Interviewer: The target is 2-amino-4-hydroxy-6-hydroxymethyldihydropteridine diphosphokinase from Bacillota.

Target sequence: MTAFLGLGSNLGDRKRWLEEALRKLAGLPSTQAVRTSSVYETEPWGGVPQPQYLNVVVEVRTGLSPEELLDGALAVERALGRVRAVRWGPRTIDVDLLWMDGQERSTDRLILPHPRLVERAFVLVPLAELEPDLIVHGRSVGAWLSRLPEDARDGEVRRVGGPMLPERAGPSGLDEPIHVEHEDGGPA

Starting minibinder: MPKLYQDGNDLYIAIDANSLAEFQAVNDAFEELGVTDAAWMNTEDGDVLLFLTKDADESVLEGFASSEDFVYDEDIESKYDVEALRAKADQ

Backbone model:
Amino acid sequence: MTAFLGLGSNLGDRKRWLEEALRKLAGLPSTQAVRTSSVYETEPWGGVPQPQYLNVVVEVRTGLSPEELLDGALAVERALGRVRAVRWGPRTIDVDLLWMDGQERSTDRLILPHPRLVERAFVLVPLAELEPDLIVHGRSVGAWLSRLPEDARDGEVRRVGGPMLPERAGPSGLDEPIHVEHEDGGPA
Amino acid sequence: MPKLYQDGNDLYIAIDANSLAEFQAVNDAFEELGVTDAAWMNTEDGDVLLFLTKDADESVLEGFASSEDFVYDEDIESKYDVEALRAKADQ
């Protein structure tokens, strides 16, 4: 099954947290990371002062159920630094299950597709980069994106780096940076 | 190491947002001492997380003061925007 997950970070070394989350997601049982969007920088909602987010959308291929993949996403969040004892406590990384092919949920535990997917430029922009023709709630991702207010599209979400996965990670055994058109990271 | 500052019964904690060990230390201490309600914010550069527990019980204050996992730092109030954190805690 194909699934899309959103990653977001606004604490510490944001790109490092995205990279570690991606690595842990790719290590889930029966799961392979296939593509990522470019890396986007987004402004916080409502104009409240806080650090800007880096956001990326990840395409995975998985044999997990939606609930098992959700459990994997939550486990990644816990492993990468989350203060659980405090209500609405800080975390280094958000991992959101957005969509799974042929799967719908409307339970207390899981709503799938993600209930606010079609309202969020920081989700729609990177998802449209990967699958603009993907149908969610009767409209393509591209169509949902065009319905957003113009300032939400241009002023809140900027591309700041290329995709975080190589087109094909070889089994070479060398530990190399991702070769994409983004910030840094030459080959070793 | 996480940093600790006590102002009366108000307890400030600062952790490195890049350190999983410091996240774990704060989680363990909050769970052990029963802290479930703390205001928090990150610094402008995002490298430090600040927590404030207002009117903490004596057992909470003593538990943190005796912990080997925290280091007292009286400079927290001058290093960070604690006034913004106090305002958030009062909401």
């Amino acid at each position: 099954m194909t699934a899309f997950l959103g990653l977001g970070s606004n604490l510490g070394d944001r790109k490092r947290w995205l990279e570690e989350a991606l690595r842990k997601l790719a290590g889930l049982p029966s799961t392979q990371a296939v593509r990522t969007s470019s890396v986007y920088e987004t402004e916080p909602w409502g104009g409240v002062p806080q650090p800007q987010y880096l956001n990326v959308v990840v395409e995975v291929r998985t044999g997990l159920s939606p609930e098992e993949l959700l459990d994997g996403a939550l486990a990644v969040e816990r492993a990468l630094g989350r203060v659980r004892a405090v209500r609405w406590g800080p975390r280094t990384i958000d991992v959101d299950l957005l969509w799974m092919d042929g799967q719908e949920r409307s339970t207390d535990r899981l709503i799938l597709p993600h209930p606010r997917l079609v309202e969020r430029a920081f989700v729609l922009v990177p998802l449209a980069e990967l699958e603009p023709d993907l149908i969610v709630h009767g409209r393509s991702v591209g169509a949902w994106l065009s319905r957003l207010p113009e300032d939400a599209r241009d002023g809140e979400v900027r591309r700041v780096g290329g995709p975080m996965l190589p087109e094909r990670a070889g089994p070479s055994g060398l530990d190399e940076p991702i070769h994409v058109e983004h910030e840094d990271g030459g080959p070793a | 190491m996480p940093k600790l500052y006590q102002d009366g019964n108000d307890l400030y904690i600062a952790i490195d947002a890049n350190s999983l060990a410091e996240f774990q230390a704060v989680n363990d201490a909050f769970e052990e001492l029963g802290v479930t309600d703390a205001a928090w914010m990150n610094t402008e550069d995002g490298d430090v997380l600040l927590f404030l527990t207002k009117d903490a019980d004596e057992s909470v204050l003593e538990g943190f003061a005796s912990s080997e996992d925290f280091v007292y730092d009286e400079d927290i109030e001058s290093k960070y925007d604690v006034e913004a954190l106090r305002a958030k805690a009062d909401q």

Designer: All the structures and changes in binding here are computed predictions, not measurements.

Interviewer: What does W40V do to the binder?

Designer: Trp40, on strand 3, hydrogen-bonds to the backbone of the target's Trp88 and rests against Gly89 and Pro90. With valine, predicted binding is about the same. The hydrogen bond goes, but the pose shifts: Val40 meets the target's Val86 and Pro90, and binder Ala38 forms a backbone hydrogen bond with Ala85. Gains and losses may cancel. The baseline, our best design so far, keeps tryptophan.

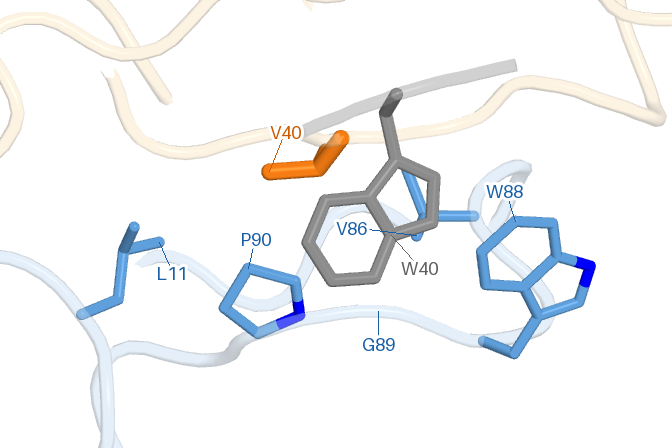
W40V near the target's Val86, Trp88 and Pro90, with the old side chain gray, the new one orange and target residues blue. The close-ups each come from a single predicted structure, whose polar contacts are dashed; some don't hold up in repeat predictions, and the text doesn't count them.

Interviewer: And A38L?

Designer: Ala38 sits in a loop against the target's Val86. Predicted binding is stronger, and this becomes the baseline. Leucine keeps the same partner and probably covers its hydrophobic surface better. The gain comes even though binder Glu31 loses a salt bridge to the target's Arg84, and Trp40 its hydrogen bond.

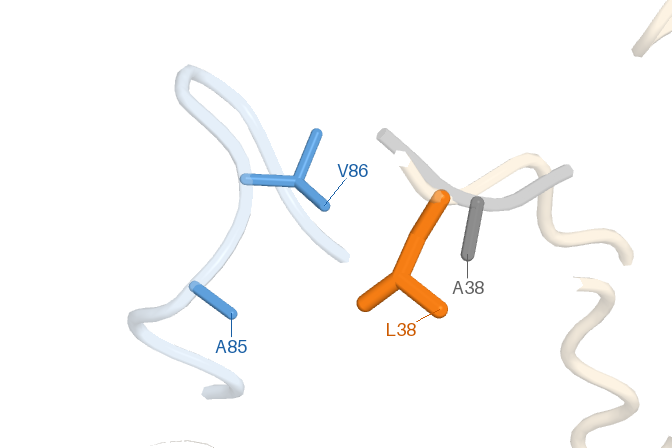
A38L beside the target's Ala85 and Val86.

Interviewer: What about L20A, in helix 1?

Designer: Leu20 lies against the target's Trp17 and Leu80. This swap weakens predicted binding, so leucine stays. Alanine reaches only Leu80, although binder Ala17 gains a backbone hydrogen bond to Trp17. Lost hydrophobic contact may be the cost in this setting.

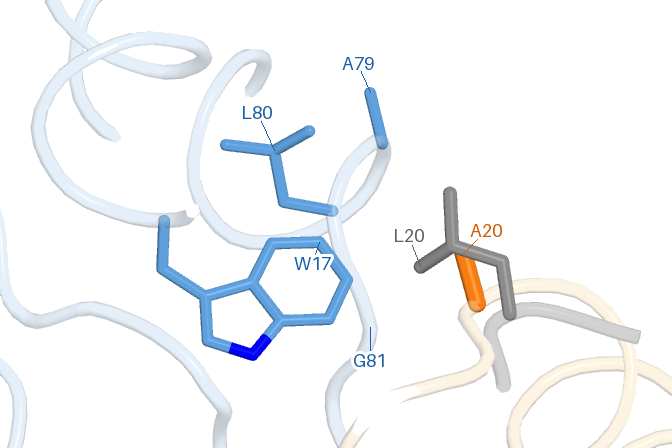
L20A with the target's Trp17 and Leu80.

Interviewer: Suppose L20I, F23D, N27F and F30I come together.

Designer: All are in helix 1. Besides Leu20's contacts, Phe23 touches the target's Gly81, Val83 and Thr92, Asn27 hydrogen-bonds to the Arg82 and Arg84 backbone, and Phe30 covers Val83 and Ala85. Predicted binding is much weaker, with no reliable placement of the binder. Burying a charge and removing a hydrogen-bonding amide could both hurt, but the swaps can't be separated.

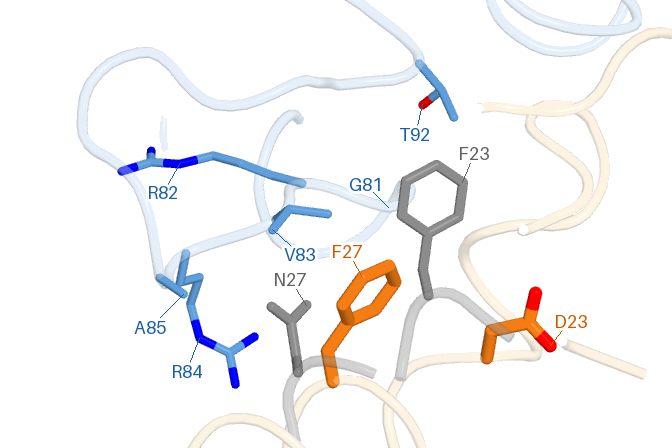
N27F and F23D laid onto the earlier design's pose, near the target's Gly81 to Ala85 and Thr92.

Interviewer: How does the variant with L4Y, N42M, D47Q and T53I fare?

Designer: Asn42, on strand 3, touches the target's Leu11 and Pro51, and loop residue Asp47 grazes Gly12. Leu4 and Thr53 have no consistent target contact. The result is stronger predicted binding, and the whole set joins the baseline. Met42 fits against the target's Asn10, Leu11 and Pro51, Gln47 hydrogen-bonds to the Gly12 backbone, and Trp40 regains its bond to Trp88. A flexible hydrophobic chain and a longer amide plausibly suit this patch, though neither is tested alone.

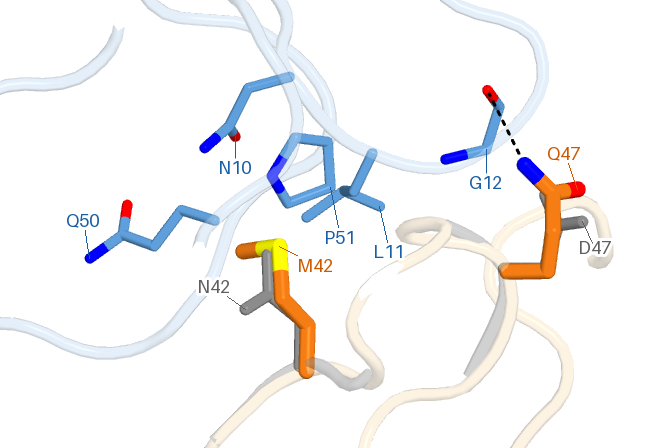
N42M and D47Q by the target's Asn10, Leu11, Gly12 and Pro51.

Interviewer: What happens with K3S, S19H, L20A and S78D?

Designer: Of these binder residues, only Leu20 has steady target partners, Trp17 and Leu80. Predicted binding strengthens, making this the baseline. Ala20 keeps Leu80, His19 brushes the target's Trp17, and binder Ala17 hydrogen-bonds to it. Phe23 trades the target's Val83 for Pro90 and Arg91. That reseating may help, but no swap can take the credit. Since L20A alone was unfavorable, its effect may depend on its surroundings, or the other swaps may outweigh it.

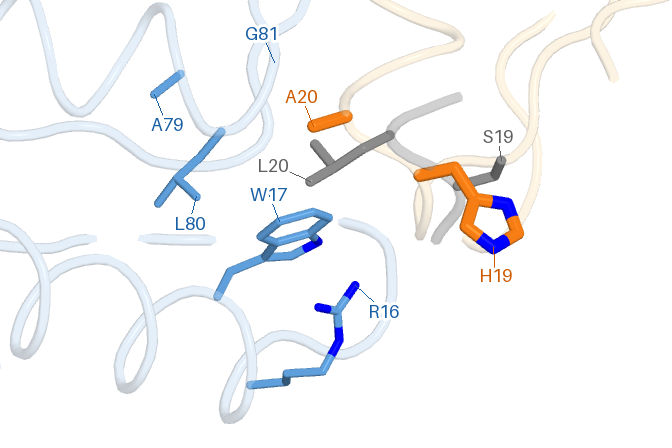
L20A and S19H near the target's Arg16, Trp17 and Leu80.

Interviewer: Take A20H, L38P, M42I and L49Q.

Designer: Ala20 touches the target's Leu80, Leu38 its Val86, Met42 its Leu11 and Pro51, and Leu49, on strand 4, its Leu11 and Pro90. Predicted binding is far weaker, and no dependable pose emerges. Several hydrophobic contacts are altered at once. A polar glutamine between leucine and proline is one suspect, and a backbone constrained by Pro38 is another.

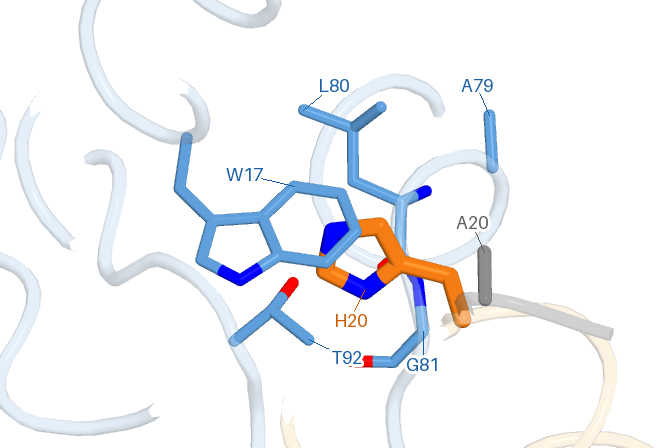
A20H laid onto the earlier design's pose, near the target's Trp17 and Leu80.

Interviewer: What does V35A do?

Designer: Val35 is in a loop and only skims the target's Ala85. With alanine, predicted binding is much weaker. The faint contact remains, so it doesn't explain the result. Elsewhere, binder Phe23 leaves the target's Pro90 and Arg91 for Arg82 and Val83. Valine may support the binder's own packing and so help position helix 1.

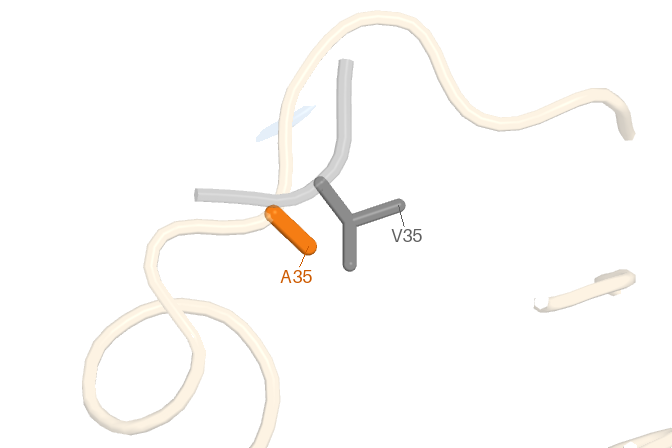
V35A, with no target residue close enough to be drawn.

Interviewer: And F23Y, Q24G, F30D and D45M?

Designer: Phe23 sits against the target's Gly81, Pro90, Arg91 and Thr92, and Phe30 against Val83, Ala85 and Val86. Gln24 and Asp45 lightly touch the target's Arg78 and Pro51, respectively. This variant has far weaker predicted binding and no trustworthy pose. Aspartate is a poor match for a valine-rich patch, glycine can loosen a helix, and tyrosine's hydroxyl needs room and a partner. Any could contribute.

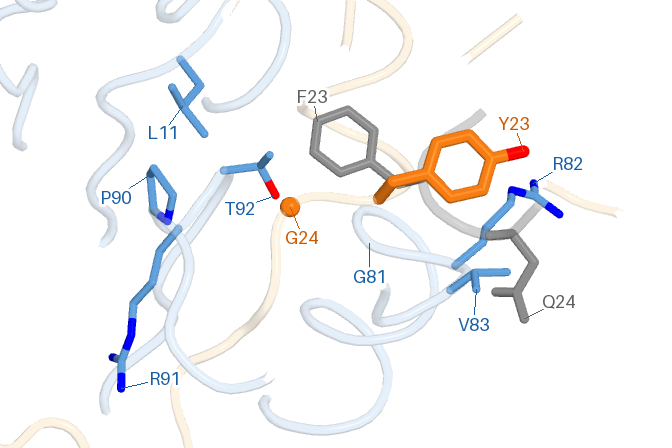
F23Y and Q24G near the target's Gly81, Val83, Pro90 and Thr92.

Interviewer: What comes of H19N, A20P, F30S and F51L?

Designer: His19 brushes the target's Trp17, Ala20 touches Leu80, and Phe30 covers Val83, Ala85 and Val86. Phe51, on strand 4, meets the target's Val83 and Pro90. Predicted binding weakens sharply. Pro20 adds contact with Trp17, but Ser30 hardly reaches Ala85, and both Leu51 and Phe23 lose Pro90. Removing the aromatic rings probably leaves hydrophobic surface uncovered, though the swaps aren't tested separately.

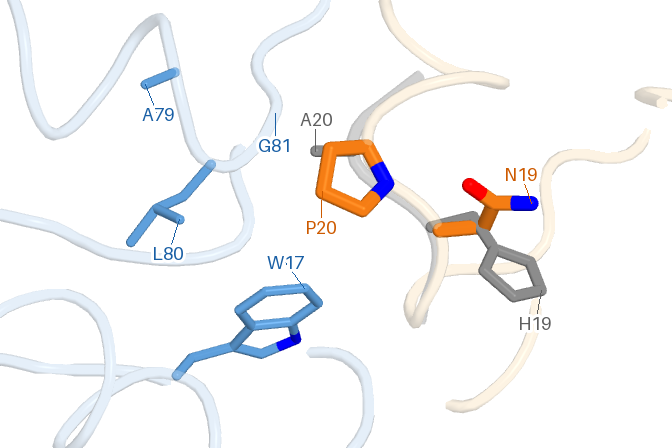
A20P and H19N beside the target's Trp17 and Leu80.

Interviewer: How about F23I by itself?

Designer: Phe23 spans the target's Gly81, Pro90, Arg91 and Thr92. Much weaker binding is predicted. Isoleucine keeps only Gly81, while binder Asn27 and Trp40 lose their hydrogen bonds to the target's Ala85 and Trp88. Glu31's salt bridge returns without making up the loss. A short, branched chain apparently cannot fill the space the flat ring occupies.

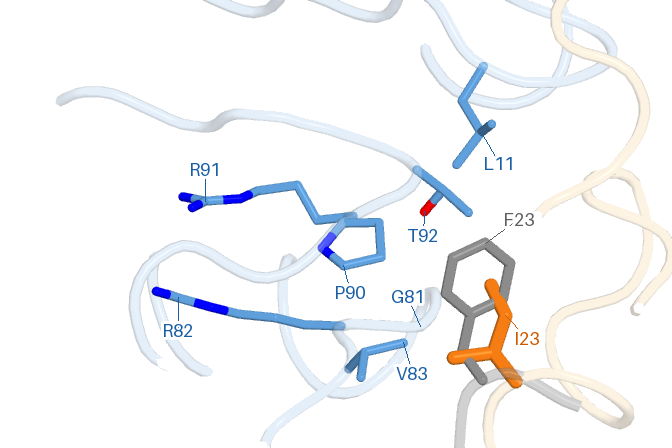
F23I among the target's Gly81, Pro90, Arg91 and Thr92.

Interviewer: Consider A20R, E31S, L38T and W40H.

Designer: Ala20 meets the target's Leu80, Glu31 grazes Ala85, Leu38 lies on Val86, and Trp40 engages Trp88 through Pro90. Predicted binding falls a long way, and the pose is uncertain. Polar or charged groups replace side chains at largely nonpolar contacts, which may be the trouble, but I can't single one out.

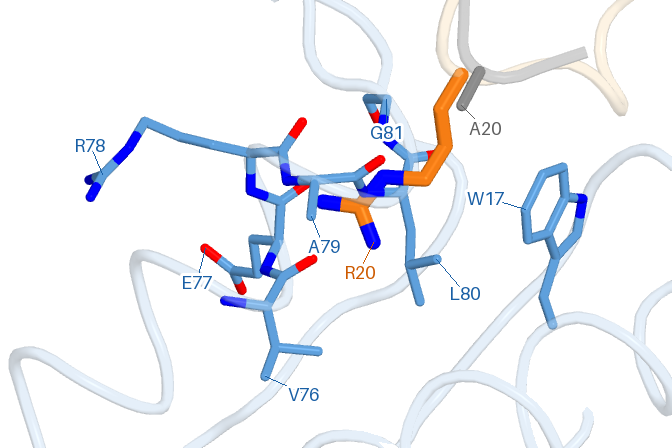
A20R laid onto the earlier design's pose, near the target's Trp17, Arg78 and Leu80.

Interviewer: What if the swap is F23W?

Designer: This again replaces the ring lying between the target's Gly81 and its Pro90 to Thr92 stretch. Predicted binding is far weaker, with no convincing pose. Tryptophan is probably too bulky. Taken with isoleucine, it suggests the site needs phenylalanine's size and shape, and that hydrophobicity alone is not enough.

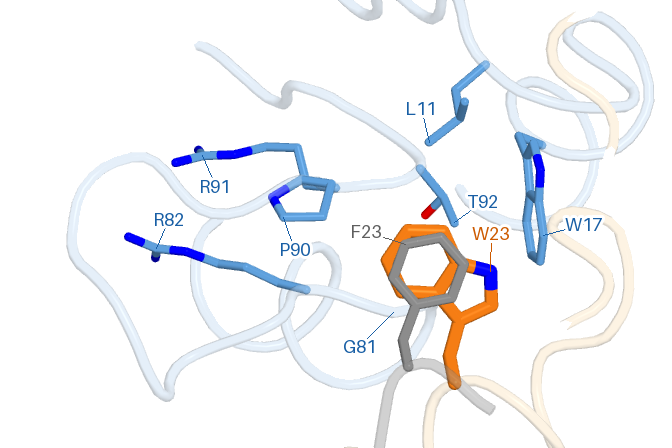
F23W near the target's Gly81, Pro90, Arg91 and Thr92.

Interviewer: And M42Y?

Designer: Met42 rests on the target's Leu11 and Pro51. Tyrosine gives much weaker predicted binding. It keeps Leu11 but loses Pro51. Binder Ala17 also loses Leu11, and Phe23 slips off Pro90 and Arg91. The rigid ring probably can't settle where an unbranched chain can, and nudges the binder out of position.

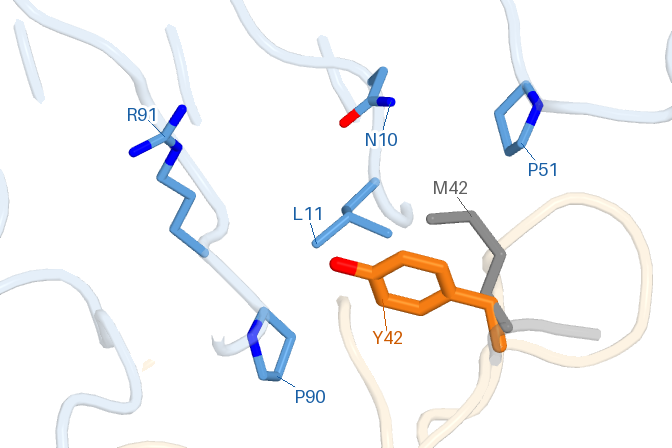
M42Y by the target's Asn10, Leu11 and Pro51.

Interviewer: What about N18I, N27Q, F30I and M42V?

Designer: Asn18, in the loop before helix 1, touches the target's Gly12 and hydrogen-bonds to Asp13 and Arg16. Asn27 touches Val83 and bonds to the Arg84 and Ala85 backbone. Phe30 covers Val83, Ala85 and Val86, and Met42 meets Leu11 and Pro51. Together the swaps weaken predicted binding greatly. Gln27 keeps the hydrogen bonds and Val42 keeps its partners, but Ile18 makes no hydrogen bonds and Ile30 reaches only Ala85. Those losses are the likelier causes.

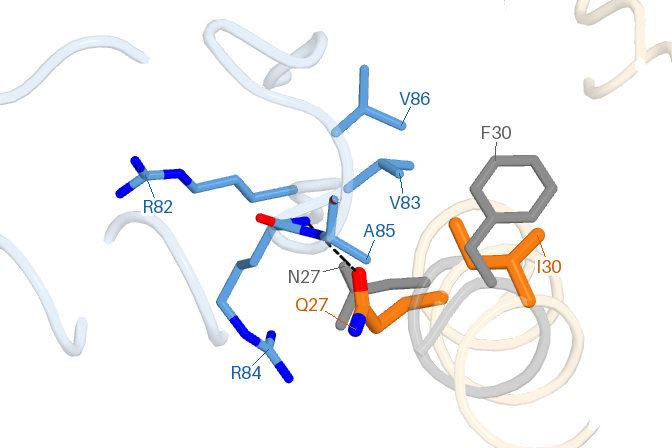
N27Q and F30I along the target's Arg82 to Val86.

Interviewer: How do F23W, N27W, L38V and M42I work out?

Designer: Phe23 and Asn27 hold helix 1 against the target's long loop, between Gly81 and Thr92. Leu38 touches that loop's Val86, and Met42 the target's Leu11 and Pro51. Predicted binding is much weaker, and the binder finds no clear position. F23W does that alone, so this says little about the other swaps.

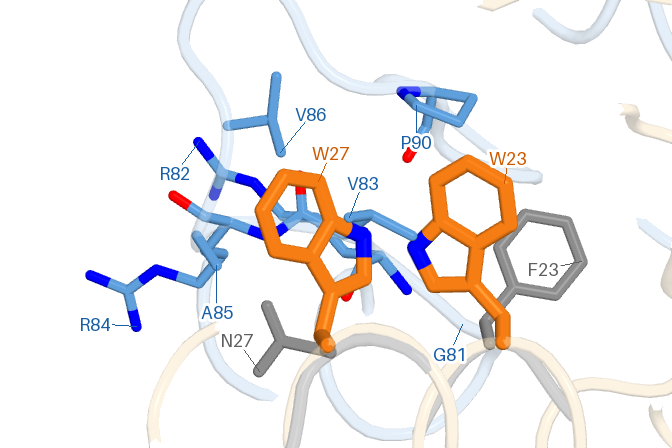
F23W and N27W laid onto the earlier design's pose, near the target's Gly81 to Val86 and Pro90.

Interviewer: What does A20E change?

Designer: Ala20 touches just the target's Leu80. With glutamate, predicted binding is weaker, even though it reaches Trp17 and forms a salt bridge with the target's Arg16. Meanwhile binder Phe23 loses Pro90 and Arg91, and Asn27 loses Val83. An exposed salt bridge often adds little, and here it may not repay the poorer seating of helix 1.

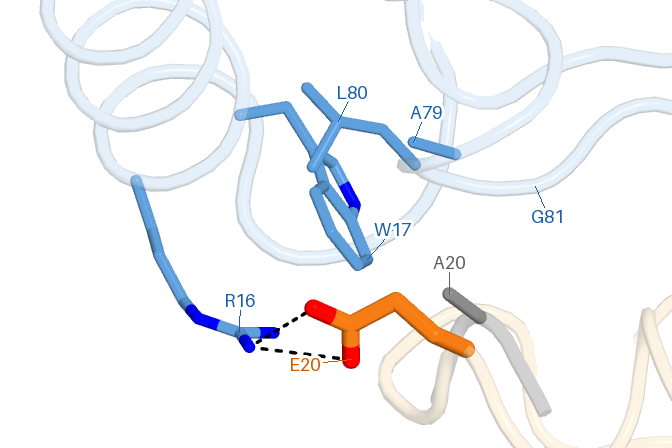
A20E with the target's Arg16, Trp17 and Leu80.

Interviewer: And N18S, F23L, V35R and L49Q?

Designer: Asn18 bonds to the target's Asp13 and Arg16, Phe23 spans Gly81 and Pro90 to Thr92, Val35 skims Ala85, and Leu49 touches Leu11 and Pro90. Far weaker predicted binding follows, without a reliable pose. Positions 23 and 35 are already sensitive to single swaps, and polar glutamine may fit poorly at 49, so several explanations remain.

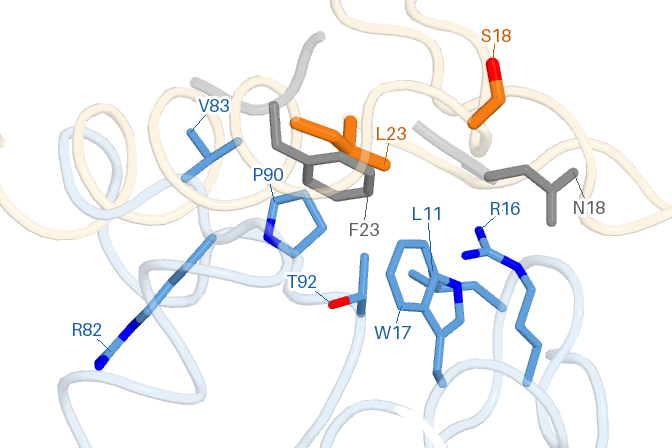
F23L and N18S laid onto the earlier design's pose, near the target's Leu11, Arg16, Val83 and Pro90.

Interviewer: Which design comes out best?

Designer: The one carrying K3S, L4Y, S19H, L20A, A38L, N42M, D47Q, T53I and S78D. Its predicted binding is much stronger than the starting design's, and its interface is modelled with confidence.

Final sequence: MPSYYQDGNDLYIAIDANHAAEFQAVNDAFEELGVTDLAWMMTEDGQVLLFLIKDADESVLEGFASSEDFVYDEDIEDKYDVEALRAKADQ

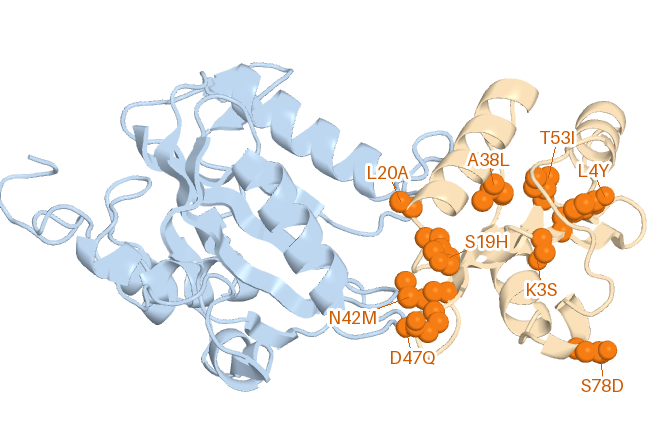
The whole final complex, with the target pale blue, the binder pale orange and side chains that differ from the start as orange spheres.

Interviewer: So what does this target want from a binder?

Designer: The predictions favor well-fitted hydrophobic side chains along the target's loop from Gly81 to Thr92. The clearest cases are phenylalanine at binder position 23 and leucine at 38, against Val86. Phe30, Leu49 and Phe51 cover the target's valines, Pro90 and Leu11, though they are only changed in groups. Trp40 also lies on this loop, but valine does about as well in the starting design.

They also favor flexible methionine at 42, against the target's Leu11 and Pro51, and the best design has amides at 18, 27 and 47 that hydrogen-bond to the target's backbone. At 20, alanine serves in the final setting, though leucine does better in an earlier one.

They disfavor isoleucine or tryptophan at 23, tyrosine at 42, glutamate at 20 and trimming Val35, despite its slight contact. Sets of swaps that put polar groups on the hydrophobic patches also fare poorly, and an added salt bridge is no guarantee of stronger predicted binding.